How can a small helical protein grip a surface where oily side chains lie among charged ones? The site considered here, on eukaryotic peptide chain release factor subunit 1, mixes leucine, isoleucine and methionine with lysine, arginine and acidic residues. Burying hydrocarbon is generally favorable, but stripping water from a polar group is costly unless it finds a new partner.

The target sequence is: MAEACRFETASSSPNMDVELWRVKKLIQSLDTARGNGTSMISLIIPQNGQLSIVNKMLTEEMGTAARIKSRVNRQSVQSAISSVQQRLKLYRTVPKNGLVIFCGTIITEEGKEKLINMDFEAYRPINRSLYHCDNKFHTELLRA

Our starting minibinder, 72 residues long, is: MSEEEREREEFVRRVMERLAAAERRIRRARPGEKARLREELSNLDALAYLLGPDEGFARVFPEFERLARMLQ

Every structure and binding change here is a computational prediction, not an experimental observation. Each mutant is built on the current lead, the best design so far, and compared with it. Mutations are always in the binder, and target residues are identified as such.

## L50V and L51V

The starting design has no reliable placement on the target, so we cannot say what these two helix 2 leucines touch. Is shortening both to valine expected to increase affinity? No, a decrease is expected. The mutant cannot be placed either, though valine's weaker preference for helices may contribute.

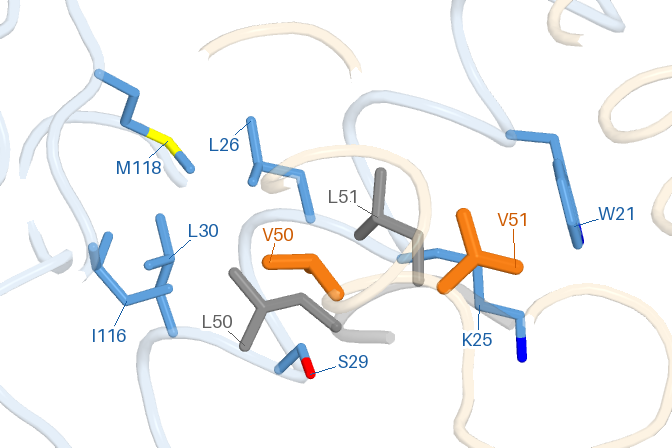
L50V and L51V near target L26, L30 and I116, with old side chains gray, new ones orange and target residues blue. Only one of the repeated predictions is pictured each time, with dashes for its possible hydrogen bonds; only those that persist from model to model count as bonds in the text.

## R14Y and A46Y

Tyrosines replace R14 in helix 1 and A46 in helix 2, whose contacts are likewise unknown. For binding, is this an upgrade or a downgrade? A predicted downgrade. With the placement still uncertain, there are no contacts to explain why.

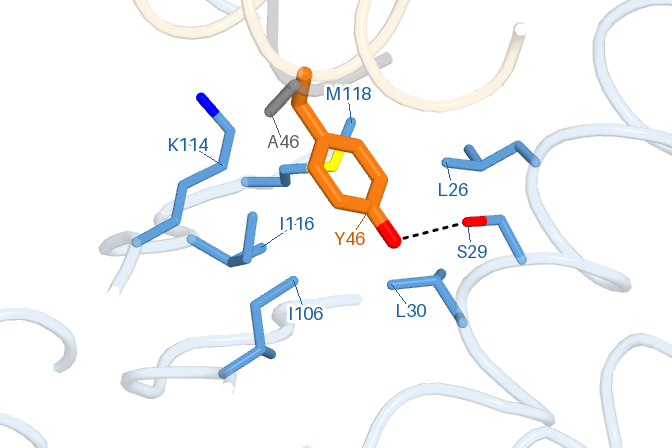
A46Y near target I106, K114, I116 and M118.

## F61E

F61, in helix 3, has no known partner. Is trading its ring for glutamate likely to hurt the interaction? No, it is predicted to help, and this mutant becomes the current lead. The binder now has a defined position, with E61 forming a salt bridge to target K112. As the only mutation, F61E earns the credit, plausibly through that pairing of opposite charges.

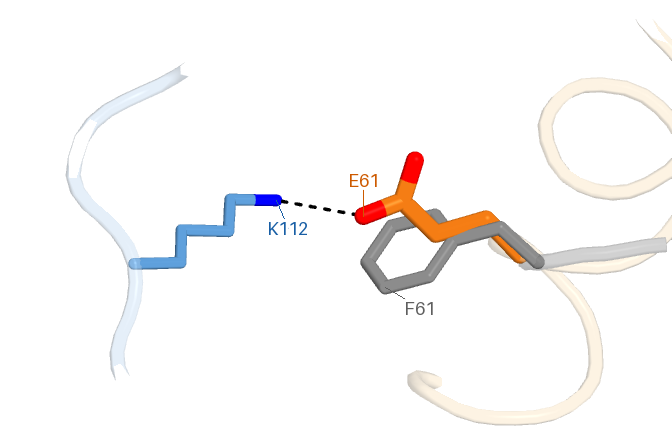
F61E beside target K112.

## Y49K and L50M

In helix 2, Y49 rests against target I106, T108 and K114. L50 lies against target L26, S29 and I116, with a backbone hydrogen bond to that serine. Do lysine and methionine make this a better binder? No, a far worse one is predicted, with no reliable placement. Adding positive charge near target K114 and loosening the leucine's fit could both contribute.

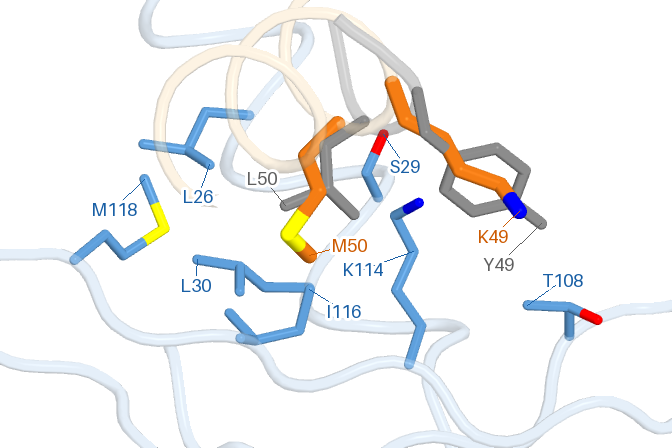
Y49K and L50M near target L26, S29, K114 and I116.

## D45R and Y49L

D45, also in helix 2, forms a salt bridge with target K114, which Y49 touches too. Are arginine at 45 and leucine at 49 expected to raise affinity? No, a large decrease is expected, and the binding position becomes uncertain. Turning an attraction into a repulsion is a likely cause, although the lost ring may also matter.

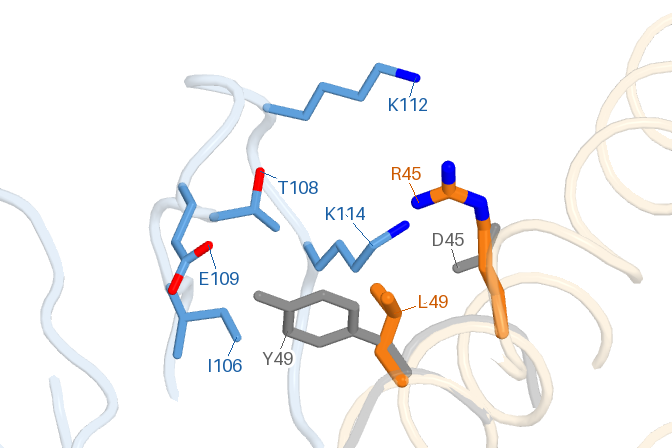
D45R and Y49L, overlaid on the earlier pose, near target I106, T108 and K114.

## D45A and L51F

Now alanine replaces D45, the partner of target K114, and phenylalanine replaces L51, which touches target L26. Upgrade or downgrade? A steep downgrade, by prediction. The mutant has no dependable pose, perhaps because the salt bridge is gone or because a rigid ring fits poorly against the target helix.

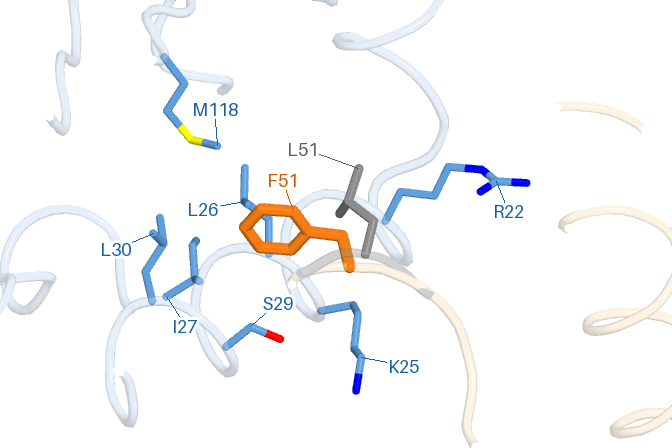
L51F, overlaid on the earlier pose, near target R22, K25 and L26.

## L44K and A46V

L44 in helix 2 has no lasting target contact, while A46 grazes target K114, L115 and I116. Are lysine and valine here likely to hurt? Yes, the predicted harm is severe, and the binder can no longer be placed reliably. A branched side chain at 46 may crowd the target strand, but we cannot separate that from the added charge.

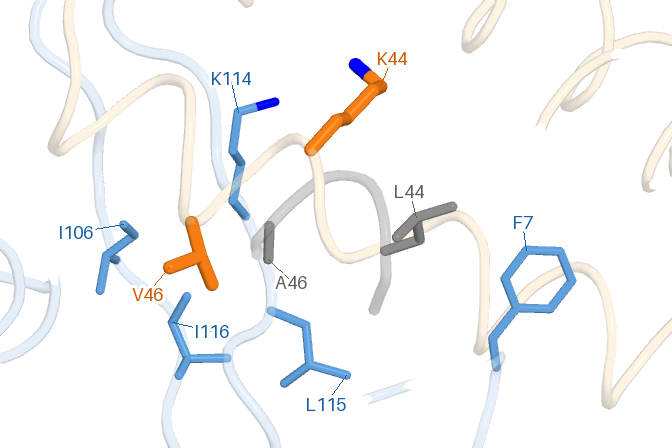
L44K and A46V, overlaid on the earlier pose, near target F7, K114 and I116.

## E39A and Y49I

E39 in helix 2 has no stable partner, and Y49 still lies on target I106, T108 and K114. Do alanine and isoleucine make a better binder? Yes, a far better one is predicted, and both join F61E in the current lead.

The binder shifts, setting A39 against target R87 and I49 against target K114 and I116. Binder S42 and N43 gain hydrogen bonds to target R87, and S42 also bonds to the backbone of target N117. Salt bridges disappear between D45 and target K114, and from E61 and E65 to target K112. Smaller side chains may let helix 2 settle into a fit worth more than those bridges, though neither mutation can take the credit alone.

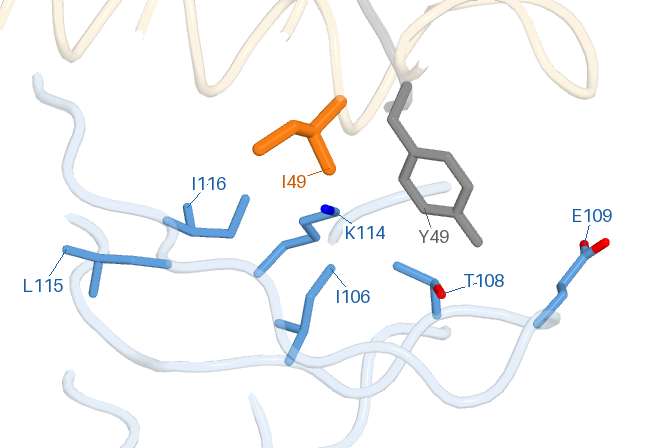
Y49I near target I106, K114 and I116.

## A39R and N43G

A39 now touches target R87, while N43 hydrogen bonds to target R87 and D119 and leans on target M118. Should we expect higher affinity with arginine at 39 and glycine at 43? No, we should expect much lower, with no clear binding position. Arginine probably repels target R87, while glycine removes the bonding amide and tends to loosen helices.

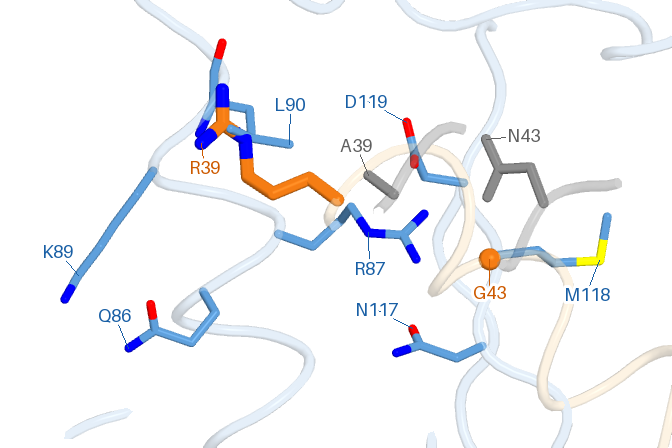
A39R and N43G, overlaid on the earlier pose, near target R87, M118 and D119.

## A35I and L50H

A35 in helix 2 brushes target L90, and L50 nestles among target L26, S29, L30 and I116. Are isoleucine and histidine a step up or down for binding? A long step down is predicted.

I35 still only brushes target L90, but H50 moves to target W21 and K25. In the shifted pose, R36 meets target L90 and D45 regains target K114, while L47 loses target E8. Polar histidine seems ill suited to the oily patch that leucine occupied.

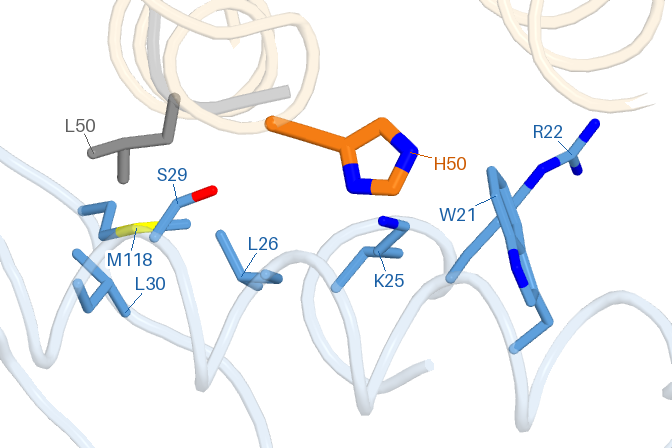
L50H near target W21, K25, L26 and L30.

## L44F and D45Q

L44 still lacks a steady partner, and D45 now only skims target L115. Do phenylalanine and glutamine improve the binder? Yes, binding is predicted to improve, and both enter the current lead. As the pose shifts, F44 meets target F7, Q45 has no lasting contact, and L47 loses target E8. Packing between the two aromatic rings is a plausible reason, and the aspartate may be dispensable now that its salt bridge is gone.

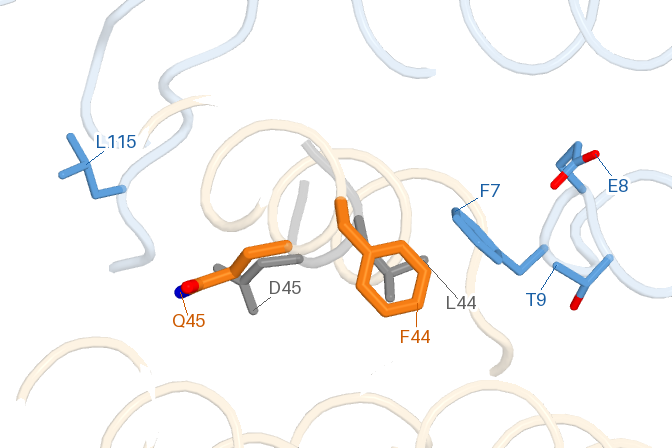
L44F and D45Q near target F7 and L115.

## E7R and A39E

E7 in helix 1 makes no regular contact, and A39 sits against target R87. Is arginine at 7, with glutamate restored at 39, expected to increase affinity? No, a large drop is expected. The binder adopts a different pose, with R7 against target Y123 and the like-charged R124, and E39 without a steady partner. Although glutamate could in principle pair with target R87, the space at 39 seems to favor something small.

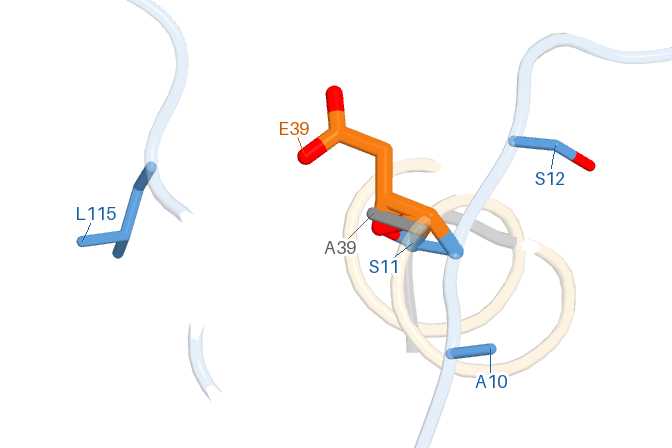
A39E near target A10, S11 and S12, with the old binder overlaid on the new pose.

## E7Y and N43V

Tyrosine replaces the unengaged E7, and valine replaces N43, the hydrogen-bonding partner of target R87 and D119. Is this likely to hurt? Yes, badly, according to the prediction. In a different pose, Y7 bonds to the backbone of target E8, and V43 meets target L26, I27, L30 and F102. Valine's side chain cannot hydrogen bond, so the helix probably loses an anchor that sets its position.

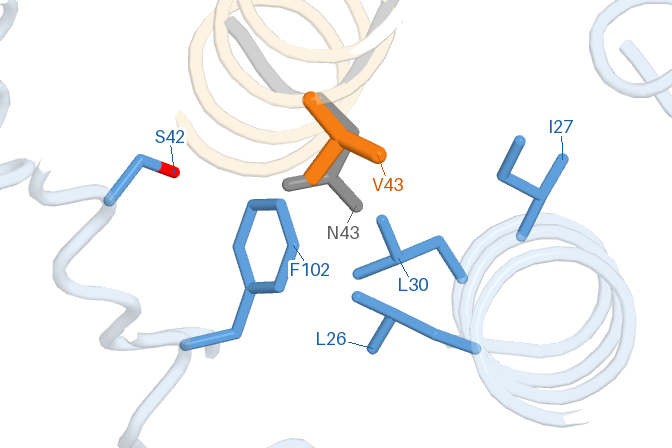
N43V near target L26, I27, L30 and F102, with the old binder overlaid on the new pose.

## L51G and A68F

L51 lies against target K25 and L26, while A68 in helix 3 has no consistent contact. Do glycine and phenylalanine give an upgrade or a downgrade? A major predicted downgrade, with no trustworthy placement. Glycine likely costs both packing and helix stability, though the new ring could share the blame.

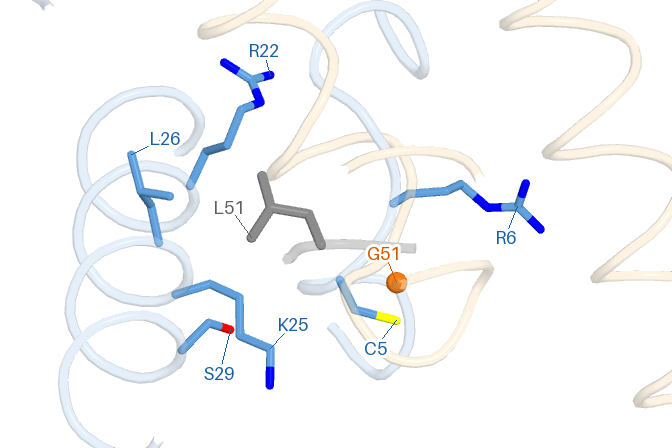
L51G, overlaid on the earlier pose, near target K25 and L26.

## E7L and L47V

E7 remains unengaged, whereas L47 in helix 2 touches target F7, L26 and M118. Do leucine at 7 and valine at 47 make a better binder? No, predicted binding is about the same, so the current lead stands. L7 finds no partner, V47 touches target A4 and F7, and binder E40 approaches the like-charged target E3. A smaller hydrophobic residue apparently can trade one set of neighbors for another here.

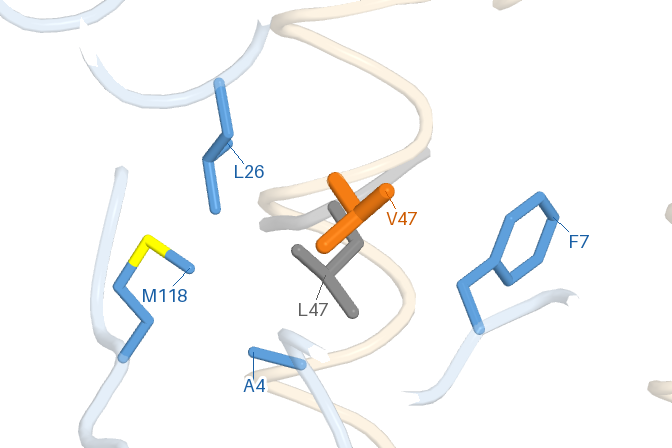
L47V near target A4, F7, L26 and M118.

## R14E and R36V

R14 hydrogen bonds to the backbone of target T9, and R36, in helix 2, to that of target L90. Are glutamate and valine expected to increase affinity? No, little change is expected, and neither is kept. The pose shifts, E14 has no steady contact, and V36 just grazes target L90. Those hydrogen bonds seem to add little, perhaps because water readily replaces them.

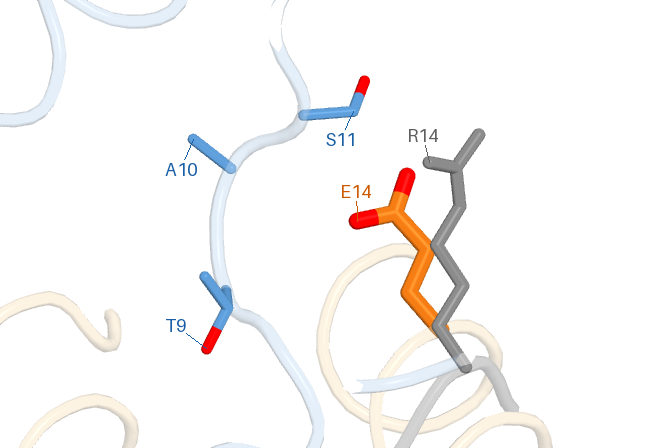
R14E near target T9, A10 and S11.

## A46W and L50W

A46 fits against target I116 and M118, and L50 against target L26, S29, L30 and I116. Is tryptophan at both an upgrade or a downgrade? A large downgrade is predicted.

The rings keep those neighbors, with W46 adding target I106 and K114 and W50 adding target M118. Binder A22 and E40 also reach target F7. But in the shifted pose, S42 loses its hydrogen bonds to target R87 and N117, and N43 leaves target M118. The extra bulk probably levers the helix out of its close fit.

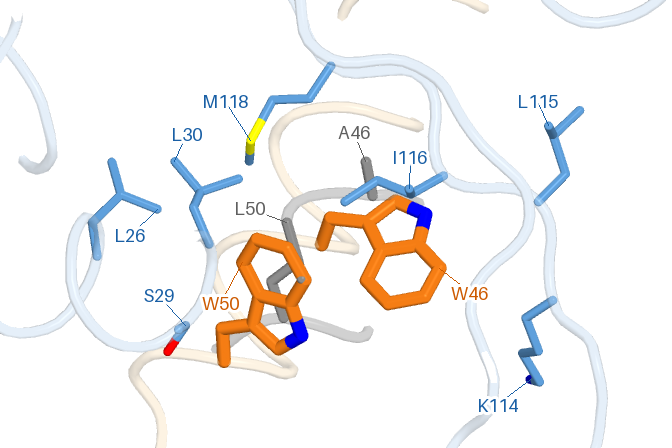
A46W and L50W near target L26, L30, I116 and M118.

## A39W and A48F

A39 touches target R87, while A48, further along helix 2, has no stable contact. Are tryptophan and phenylalanine likely to hurt the interaction? Yes, a large loss is predicted. W39 reaches target R87 and L90 and F48 stays unengaged, but the binder shifts and N43 loses a hydrogen bond to target D119. Bulk at 39 may disturb the polar contacts a turn away.

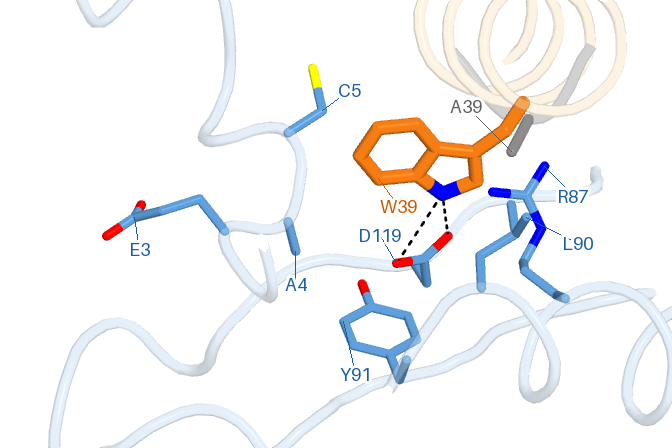
A39W near target R87, L90 and D119.

## R14I

R14 bonds to the backbone of target T9. Does isoleucine here make a better binder? No, it is predicted to be much the same, and the current lead stays. I14 has no lasting contact, so this single mutation supports the inference that the arginine's bond is dispensable.

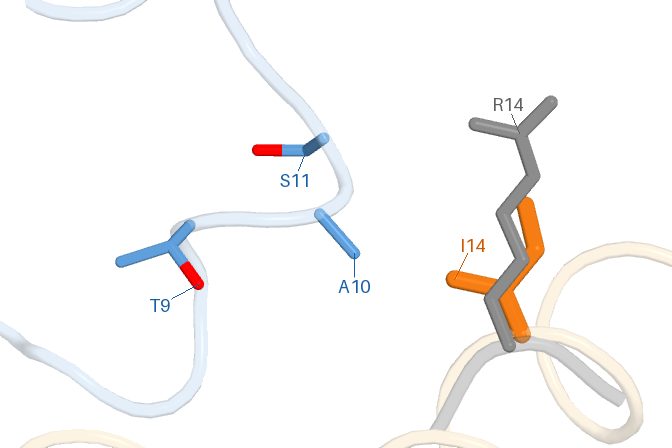
R14I near target T9, A10 and S11.

## What does this target want?

The best design carries E39A, L44F, D45Q, Y49I and F61E. It has a confidently modelled interface and is predicted to bind far better than the start.

Its sequence is: MSEEEREREEFVRRVMERLAAAERRIRRARPGEKARLRAELSNFQALAILLGPDEGFARVEPEFERLARMLQ

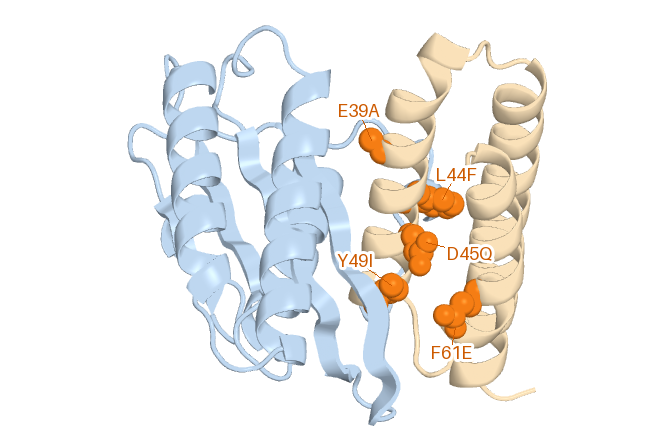
The final complex, with the target pale blue, the binder pale orange and side chains that differ from the start as orange spheres.

The predictions favor an interface carried by helix 2, with a polar stretch and a hydrophobic one. In the polar stretch, they favor a small A39 against target R87, with S42 and N43 hydrogen bonding to target R87, the backbone of target N117 and target D119.

In the hydrophobic stretch, they favor aromatic F44 on target F7, small A46 on target I116 and M118, and I49 on target K114 and I116. Leucine is preferred at 50, among target L26, L30 and I116, and at 51, against target K25 and L26. Position 47 appears to accept leucine or valine. Helix 3 adds F57 and an acidic E61, which in the final pose meet target K114 through packing and a salt bridge, respectively. The arginines at 14 and 36 appear replaceable.

The predictions argue against bulk or charge at 39, losing the amide at 43, enlarging 46, and replacing either leucine at 50 or 51, although these warnings all rest on paired mutations. Overall, they favor side chains that cover the oily surface while leaving the helix close enough to make its hydrogen bonds.